Substitutions in a minibinder against a DUF1993 domain-containing protein from Sordariales

Target sequence: MSNTTLYETTIPTFIRGLQTLSYILAKAGAYADEHQISAQAVAGWALCDDMRPLSFQVQLASNTAKKSVERLTAFSGSPWPDDEDSLPRLAERVDKTIDFLERTDFAAINSPNPSTIHLVLKDRIFDFSREDYVLKYALPNFFFHVQTAYAILRMKGVQIGKFDYLNAFLKGDEKK

Starting binder, 80 residues: SDIEDRKRRATAIANAMIASGDFSDPAAYQRLVDALVSVIQYYRRTGASPADARFLQKLLIELLRKSGDYDDRPADYMFN

A model of the two together, with the target as the first chain:
């Protein structure tokens, strides 16, 4: 089997995960309207007292996708502030992230440079090849936050299931 | 020594980029980050100067923050 390009493992994959986020946030909005829950309260939902709320999970999924692409293309863009405090603003951030990914230079992602990605965390440095960065950090971290957002909403009563999570990944490959 | 020359050169370039805020040359920026990491890893691998490793790590983080490449989240949220 020839190797899947780095583009195929990154841009479309992040977009599908963000489309899942967009969908489940829309379901959360409908649920909140039905139950007279404010958009601010939804953004503050959390699994437990020592875990960050829904807003943080969406912001980190967004940031992971954006920063991963920036690292792989050696682009130093300005960081986005993590200041969304309501469901509609979180949905806007997801859309903004999809737009950013859609504008990314396909050739830059598939370039062999930079050949090493440095992940710097506090007093540690992790050095990865481009592919190992994606497989060992970027994708696991991104989906951790997407899954945590799903879990928060499901626990709070939003009527979502596993297919609602997977649909963005499965569409286009369905045989009819 | 060679490593101290590399440290001094990388530090000077990093301070200049931080002061100017000019990250518009991606290749120069990447070469600087690679150089800082290389020197930090040398000191960590050899144990030659723990103080220089700490200093350069803080400088690297400052550079990454200024360029937008550093994740500002507390480490405990990354290791929940």
């Amino acid at each position: 089997m020839s190797n899947t390009t780095l583009y195929e493992t990154t841009i479309p994959t992040f977009i599908r995960g963000l489309q899942t986020l967009s969908y489940i946030l829309a379901k959360a909005g409908a649920y909140a309207d039905e139950h007279q829950i404010s958009a601010q309260a939804v953004a503050g939902w959390a699994l437990c007292d020592d875990m960050r709320p829904l807003s943080f999970q969406v912001q980190l999924a967004s940031n992971t996708a954006k920063k991963s692409v920036e690292r792989l293309t050696a682009f130093s863009g300005s960081p986005w502030p993590d200041d969304e405090d309501s469901l509609p603003r979180l949905a806007e951030r997801v859309d903004k992230t999809i737009d950013f990914l859609e504008r990314t230079d396909f050739a830059a992602i598939n370039s062999p440079n930079p050949s090493t990605i440095h992940l710097v965390l506090k007093d540690r440095i992790f050095d990865f090849s481009r592919e190992d960065y994606v497989l060992k950090y970027a994708l696991p971290n991104f989906f951790f936050h997407v899954q945590t957002a799903y879990a928060i909403l499901r626990m709070k009563g939003v009527q979502i299931g596993k297919f609602d999570y997977l649909n963005a990944f499965l569409k286009g490959d369905e045989k009819k | 020594s060679d490593i101290e020359d590399r440290k001094r050169r990388a530090t000077a370039i990093a301070n200049a980029m931080i002061a100017s805020g000019d990250f518009s040359d991606p290749a120069a920026y990447q070469r600087l980050v690679d150089a800082l990491v290389s020197v930090i890893q040398y000191y960590r691998r050899t144990g030659a100067s723990p103080a220089d490793a700490r200093f350069l790590q803080k400088l690297l983080i400052e550079l990454l923050r200024k360029s937008g490449d550093y994740d500002d989240r507390p480490a405990d949220y990354m290791f929940n």

All structures and outcomes below were computed, and none was measured in an assay.

(1) Y77D replaced a tyrosine in binder helix 4 that lay against target R52 and F56. The model suggested higher affinity, and this mutant became the baseline. D77 retained only the F56 contact, while binder R73 gained a hydrogen bond to target Q59 and binder D76 a salt bridge to target K122. The smaller side chain may have let the helix settle into these polar pairings.

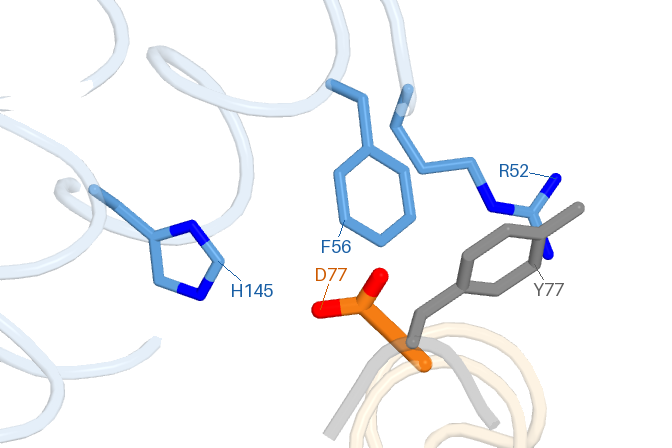
Y77D with target R52, F56 and H145; close-ups show the old side chain in gray, the new one in orange and target residues in blue. In every panel, a dashed line is a polar contact in that particular model; the text follows the consensus of the predictions, so the two can differ.

(2) Q41H changed a helix 2 glutamine that hydrogen-bonded to target D127. Of the baseline and the mutant, the mutant was the better predicted binder and was carried forward. H41 preserved the bond and also rested on target I125, probably because its ring offers both a polar nitrogen and a flat packing surface.

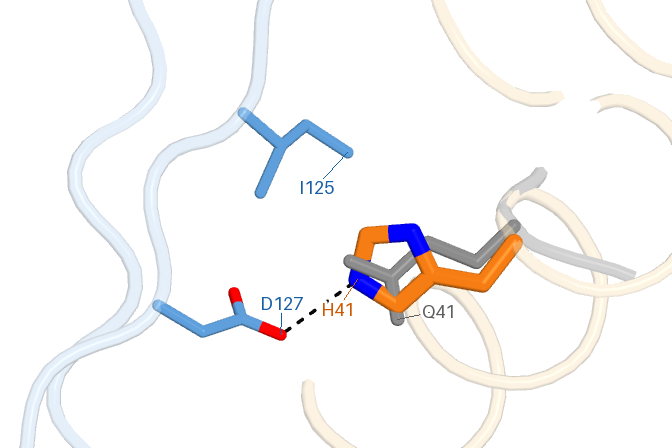
Q41H with target I125 and D127.

(3) P74I/F79W altered two helix 4 residues: P74 touched target L60, and F79 touched target L121, K122 and R124. The modelled grip was tighter, and both substitutions entered the baseline. I74 still met L60, whereas W79 kept only K122 and binder A75 lost target L121. Isoleucine may suit the helix and the nonpolar L60 better than proline, but neither substitution was tested alone.

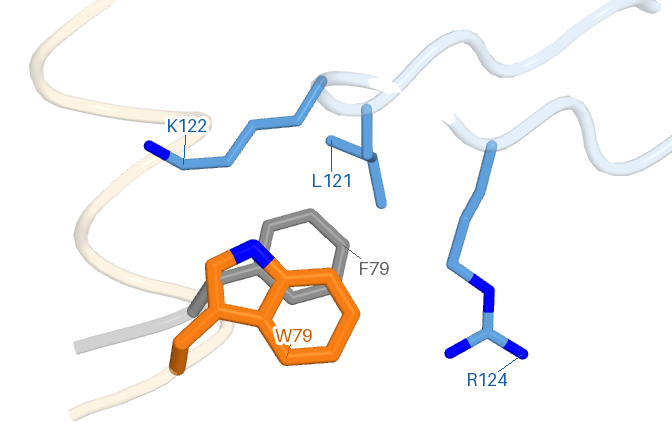
F79W with target L121, K122 and R124.

(4) Y70L/M78Q removed a loop tyrosine that contacted target V120 and L121 and hydrogen-bonded to the target K122 backbone, along with a helix 4 methionine touching target L121 and Y137. The predicted verdict was a loss, and the baseline stood. L70 made only a backbone hydrogen bond to target K67, and Q78 had no stable partner. New polar contacts from binder D69 and D71 apparently could not compensate for the lost packing.

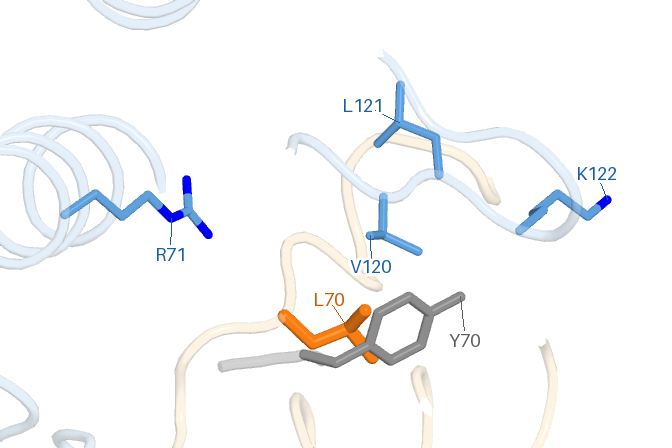
Y70L with target R71, V120, L121 and K122.

(5) V37F enlarged a helix 2 valine seated against target H118 and I125. Predicted affinity sank far below the baseline, and the mutant was dropped. The model could not place the binder reliably, so its contacts were unknown. A phenyl ring was probably too large for the space against this target strand surface.

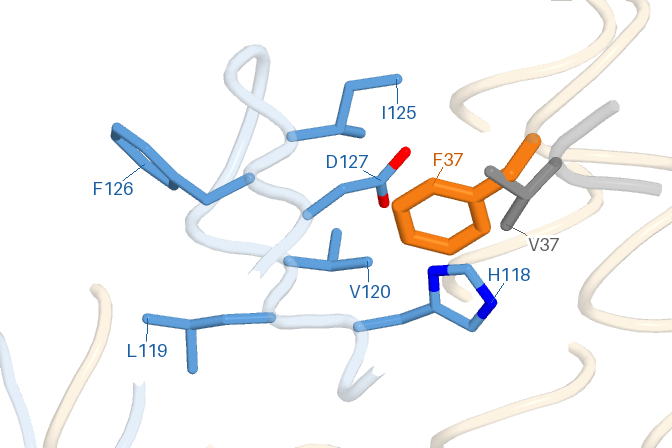
V37F with target H118, L119, V120, I125, F126 and D127.

(6) H41F replaced the histidine that touched target I125 and hydrogen-bonded to target D127. The substitution hurt computed binding, so H41 stayed. F41 still covered I125 but could not bond to the carboxylate. Together with mutant 2, this suggested that the position benefits from packing and hydrogen bonding combined.

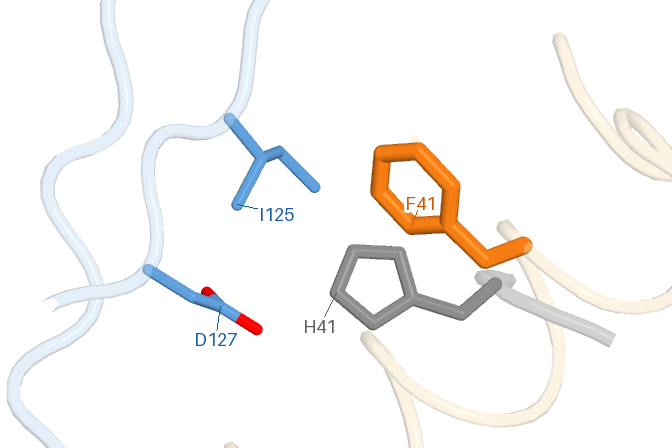
H41F with target I125 and D127.

(7) R73K changed a helix 4 arginine that lay on target F56, hydrogen-bonded to target Q59 and paired with target D82, close to the like charge of target R52. The model left affinity about where it was, and R73 was retained. K73 lost the Q59 bond but kept F56 and the D82 salt bridge, suggesting that either long cation could serve.

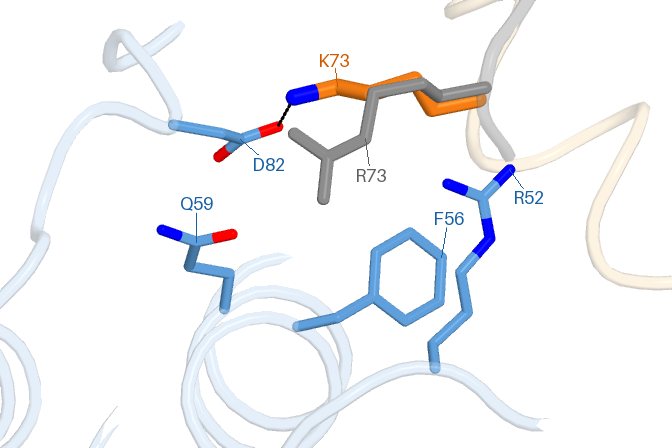
R73K with target R52, F56, Q59 and D82.

(8) P26L/R44Y altered two helix 2 residues: P26 grazed target A74, and R44 hydrogen-bonded to the target D123 backbone. The baseline was by far the better predicted binder and was kept. L26 only brushed target A74, F75 and S76, Y44 made slight contact with D123, and binder M78 lost target Y137. The missing arginine bond was a plausible cause, although the pairing left this uncertain.

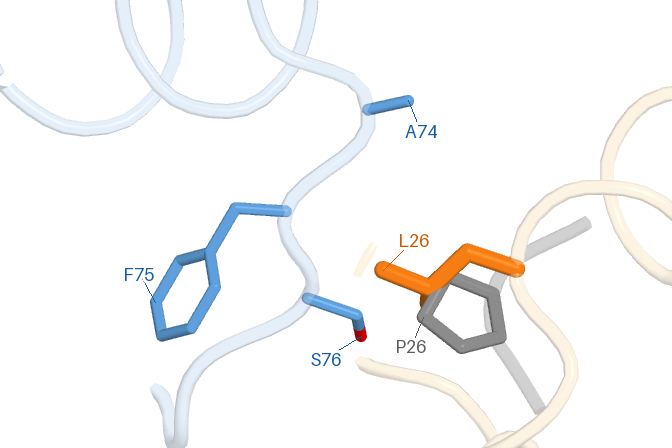
P26L with target A74, F75 and S76.

(9) W79F/N80S restored phenylalanine in place of the tryptophan on target K122 and shortened the terminal asparagine, which skimmed target R52. The predicted grip tightened, and this mutant became the baseline. F79 again spanned target L121, K122 and R124, while S80 had no lasting contact. The smaller ring probably fitted better, though a contribution from N80S could not be excluded.

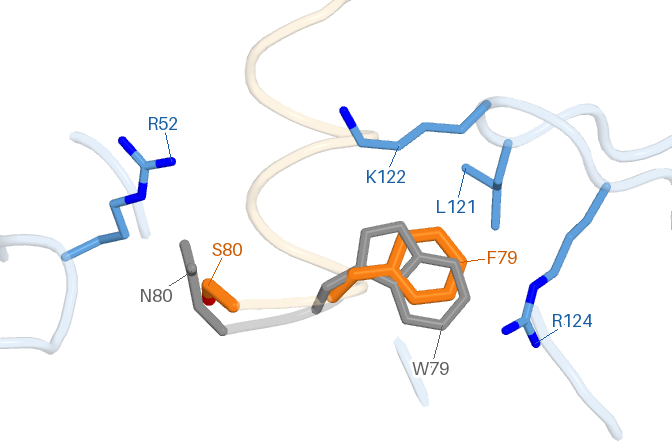
W79F/N80S with target R52, L121, K122 and R124.

(10) I74E/D77Q changed the helix 4 residues touching target L60 and F56, respectively. The computed verdict was neutral, and neither substitution was adopted. Both contacts persisted, and E74 added hydrogen bonds to target Y137 and N141. However, binder D69 lost its salt bridge to target K67 and binder Y70 lost target L121, so gains and losses may have cancelled.

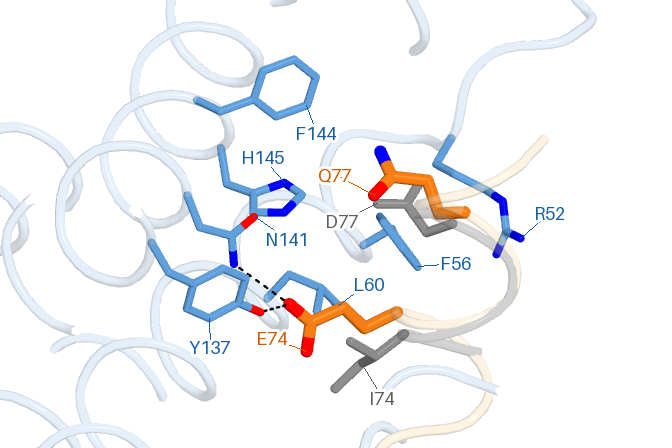
I74E/D77Q with target R52, F56, L60, Y137, N141, F144 and H145.

(11) D34E/R44F replaced two helix 2 hydrogen-bonding residues, D34 at target H118 and R44 at the target D123 backbone. Modelled affinity fell well below the baseline, which was retained. E34 still bonded to H118, but F44 found no steady partner, and binder Q57 shifted its bond from the target K122 backbone to that of D123 and lost target I125. As in mutant 8, suspicion fell on removing R44, although that change was never isolated.

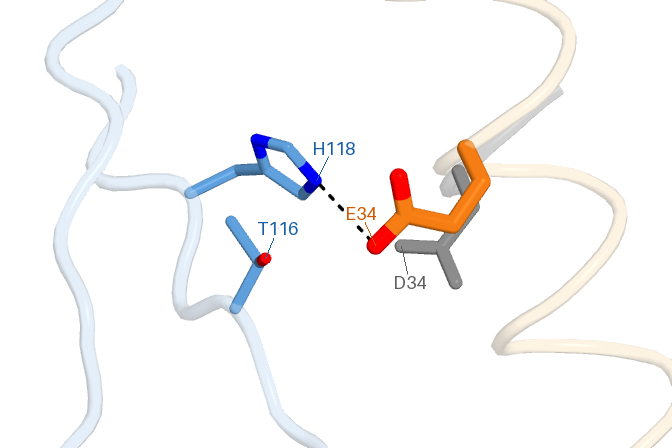
D34E with target T116 and H118.

(12) R73L removed the arginine that engaged target F56, Q59 and D82. It weakened predicted binding and was discarded. L73 lay against target F56, L60 and D82 but made neither the salt bridge nor the hydrogen bond. Since lysine had been tolerated, the positive charge facing D82 appeared to be the important feature.

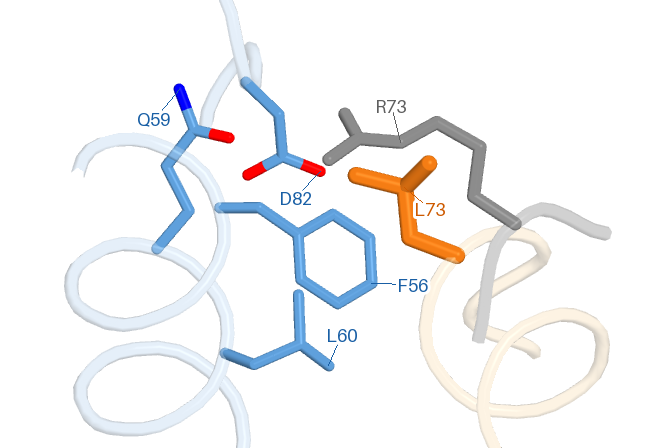
R73L with target F56, Q59, L60 and D82.

(13) P26M lengthened the helix 2 residue at the fringe of target A74. The model suggested essentially unchanged affinity, and proline remained. M26 reached target F75 and S76, and binder S67 gained a backbone hydrogen bond to S76, but binder Q30 lost target P114. Extra contact with this target loop seemed to offer little net benefit.

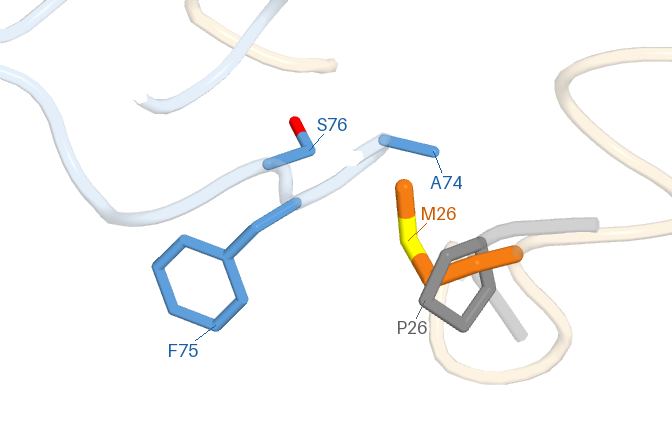
P26M with target A74, F75 and S76.

(14) Q57L replaced a helix 3 glutamine that hydrogen-bonded to the target K122 backbone and touched target D123 and I125. Neither design was clearly the better predicted binder, so Q57 was kept. L57 preserved the packing without the bond, while binder L60 and I61 lost target V120 and K122, respectively. The contacts did not explain why these losses cost so little.

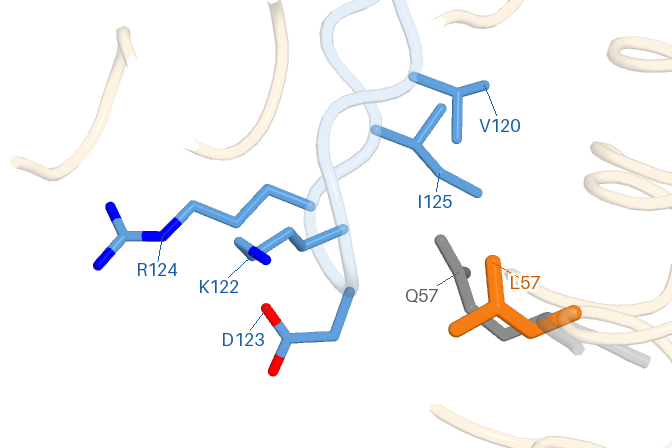
Q57L with target V120, K122, D123, R124 and I125.

(15) D69E extended a loop aspartate that formed salt bridges with target K67 and R71. The computed grip was about as tight as before, and the baseline was unchanged. E69 kept K67, lost R71 and hydrogen-bonded to target S76, but also approached the like charge of target E70. The longer acid apparently traded one set of interactions for a comparable one.

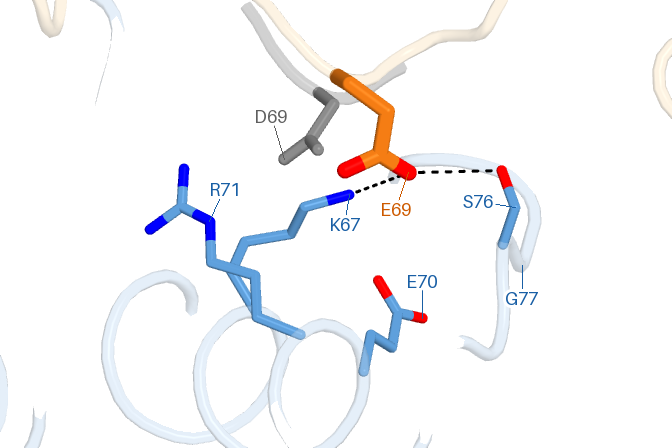
D69E with target K67, E70, R71, S76 and G77.

(16) Y70W enlarged the loop tyrosine that covered target V120 and L121 and bonded to the target K122 backbone. The predicted verdict was a large loss, and Y70 stayed. W70 touched all three residues but made no hydrogen bond, and binder I61 lost K122. The bond was also absent in mutant 4, suggesting that the tyrosine hydroxyl supplied something that nonpolar bulk could not.

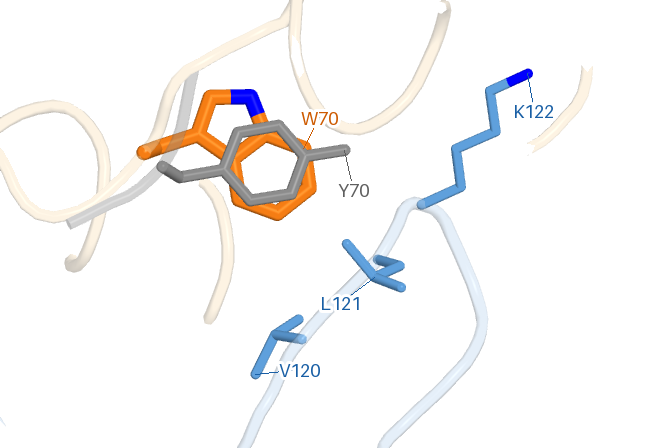
Y70W with target V120, L121 and K122.

(17) P26F/F79I changed the proline bordering target A74 and the phenylalanine on target L121, K122 and R124. Predicted affinity dropped below the baseline, and the pair was set aside. F26 contacted target A74 and S76, whereas I79, like W79 earlier, reached only K122. Reduced coverage at position 79 was a likely cause, but P26F may have contributed.

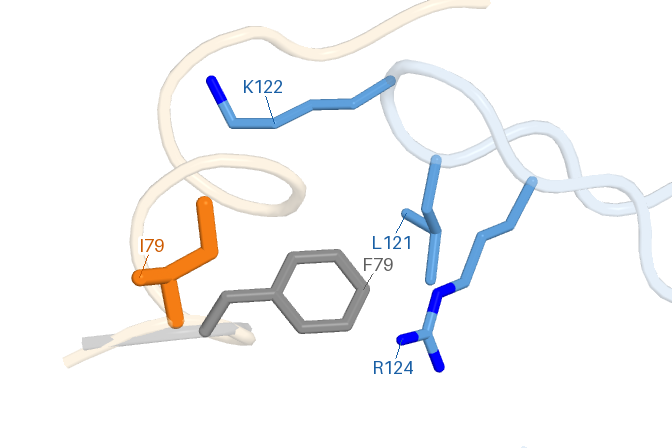
F79I with target L121, K122 and R124.

(18) V37G/Q57L removed the valine side chain from target H118 and I125 and again replaced the glutamine bonded to the target K122 backbone. The pair severely hurt modelled binding and was not adopted. G37 had no stable contact, L57 still touched target D123 and I125, and binder H41 lost both target I125 and D127. Because Q57L alone was neutral, V37G was probably responsible, leaving a gap and perhaps loosening helix 2.

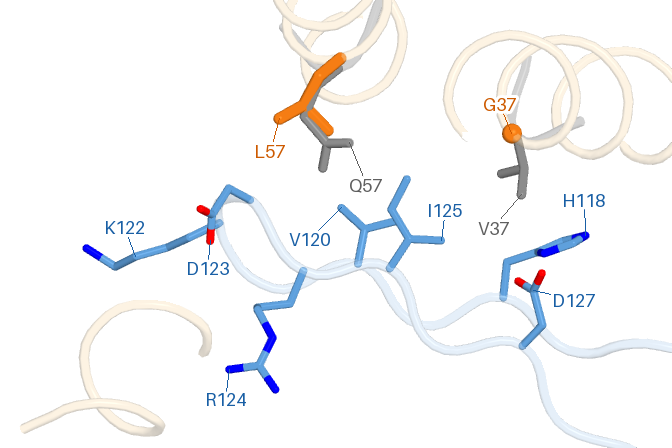
V37G/Q57L with target H118, V120, K122, D123, R124, I125 and D127.

The best design overall was mutant 9, which carried Q41H/P74I/Y77D/N80S, with position 79 back at its original phenylalanine. Its interface was modelled with confidence, and it was predicted to bind far better than the starting design.

Final binder: SDIEDRKRRATAIANAMIASGDFSDPAAYQRLVDALVSVIHYYRRTGASPADARFLQKLLIELLRKSGDYDDRIADDMFS

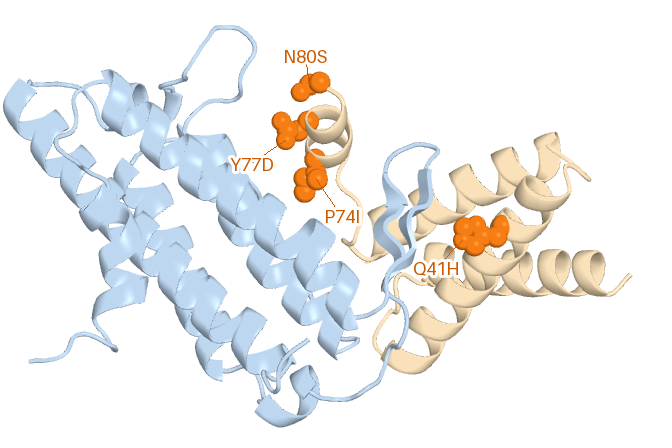
The final complex, with the target in pale blue, the binder in pale orange and side chains that differ from the start as orange spheres.

The predictions favored a close fit along target H118 to D127. On the binder, this meant a compact nonpolar valine at 37, a histidine at 41 that both packed and hydrogen-bonded, and a tyrosine at 70 reaching the target K122 backbone. Less certainly, because they were changed only in pairs, R44, M78 and F79 were worth preserving. Against the target helix bearing F56 and L60, the model favored a cation at binder position 73 to pair with nearby target D82, and aspartate over tyrosine at 77. Binder positions 26, 57 and 69 each tolerated a substitution without gain. The changes to avoid were a bulky ring or glycine at 37, tryptophan at 70, and nonpolar replacements that removed the polar interactions at 41, 73 and probably 44.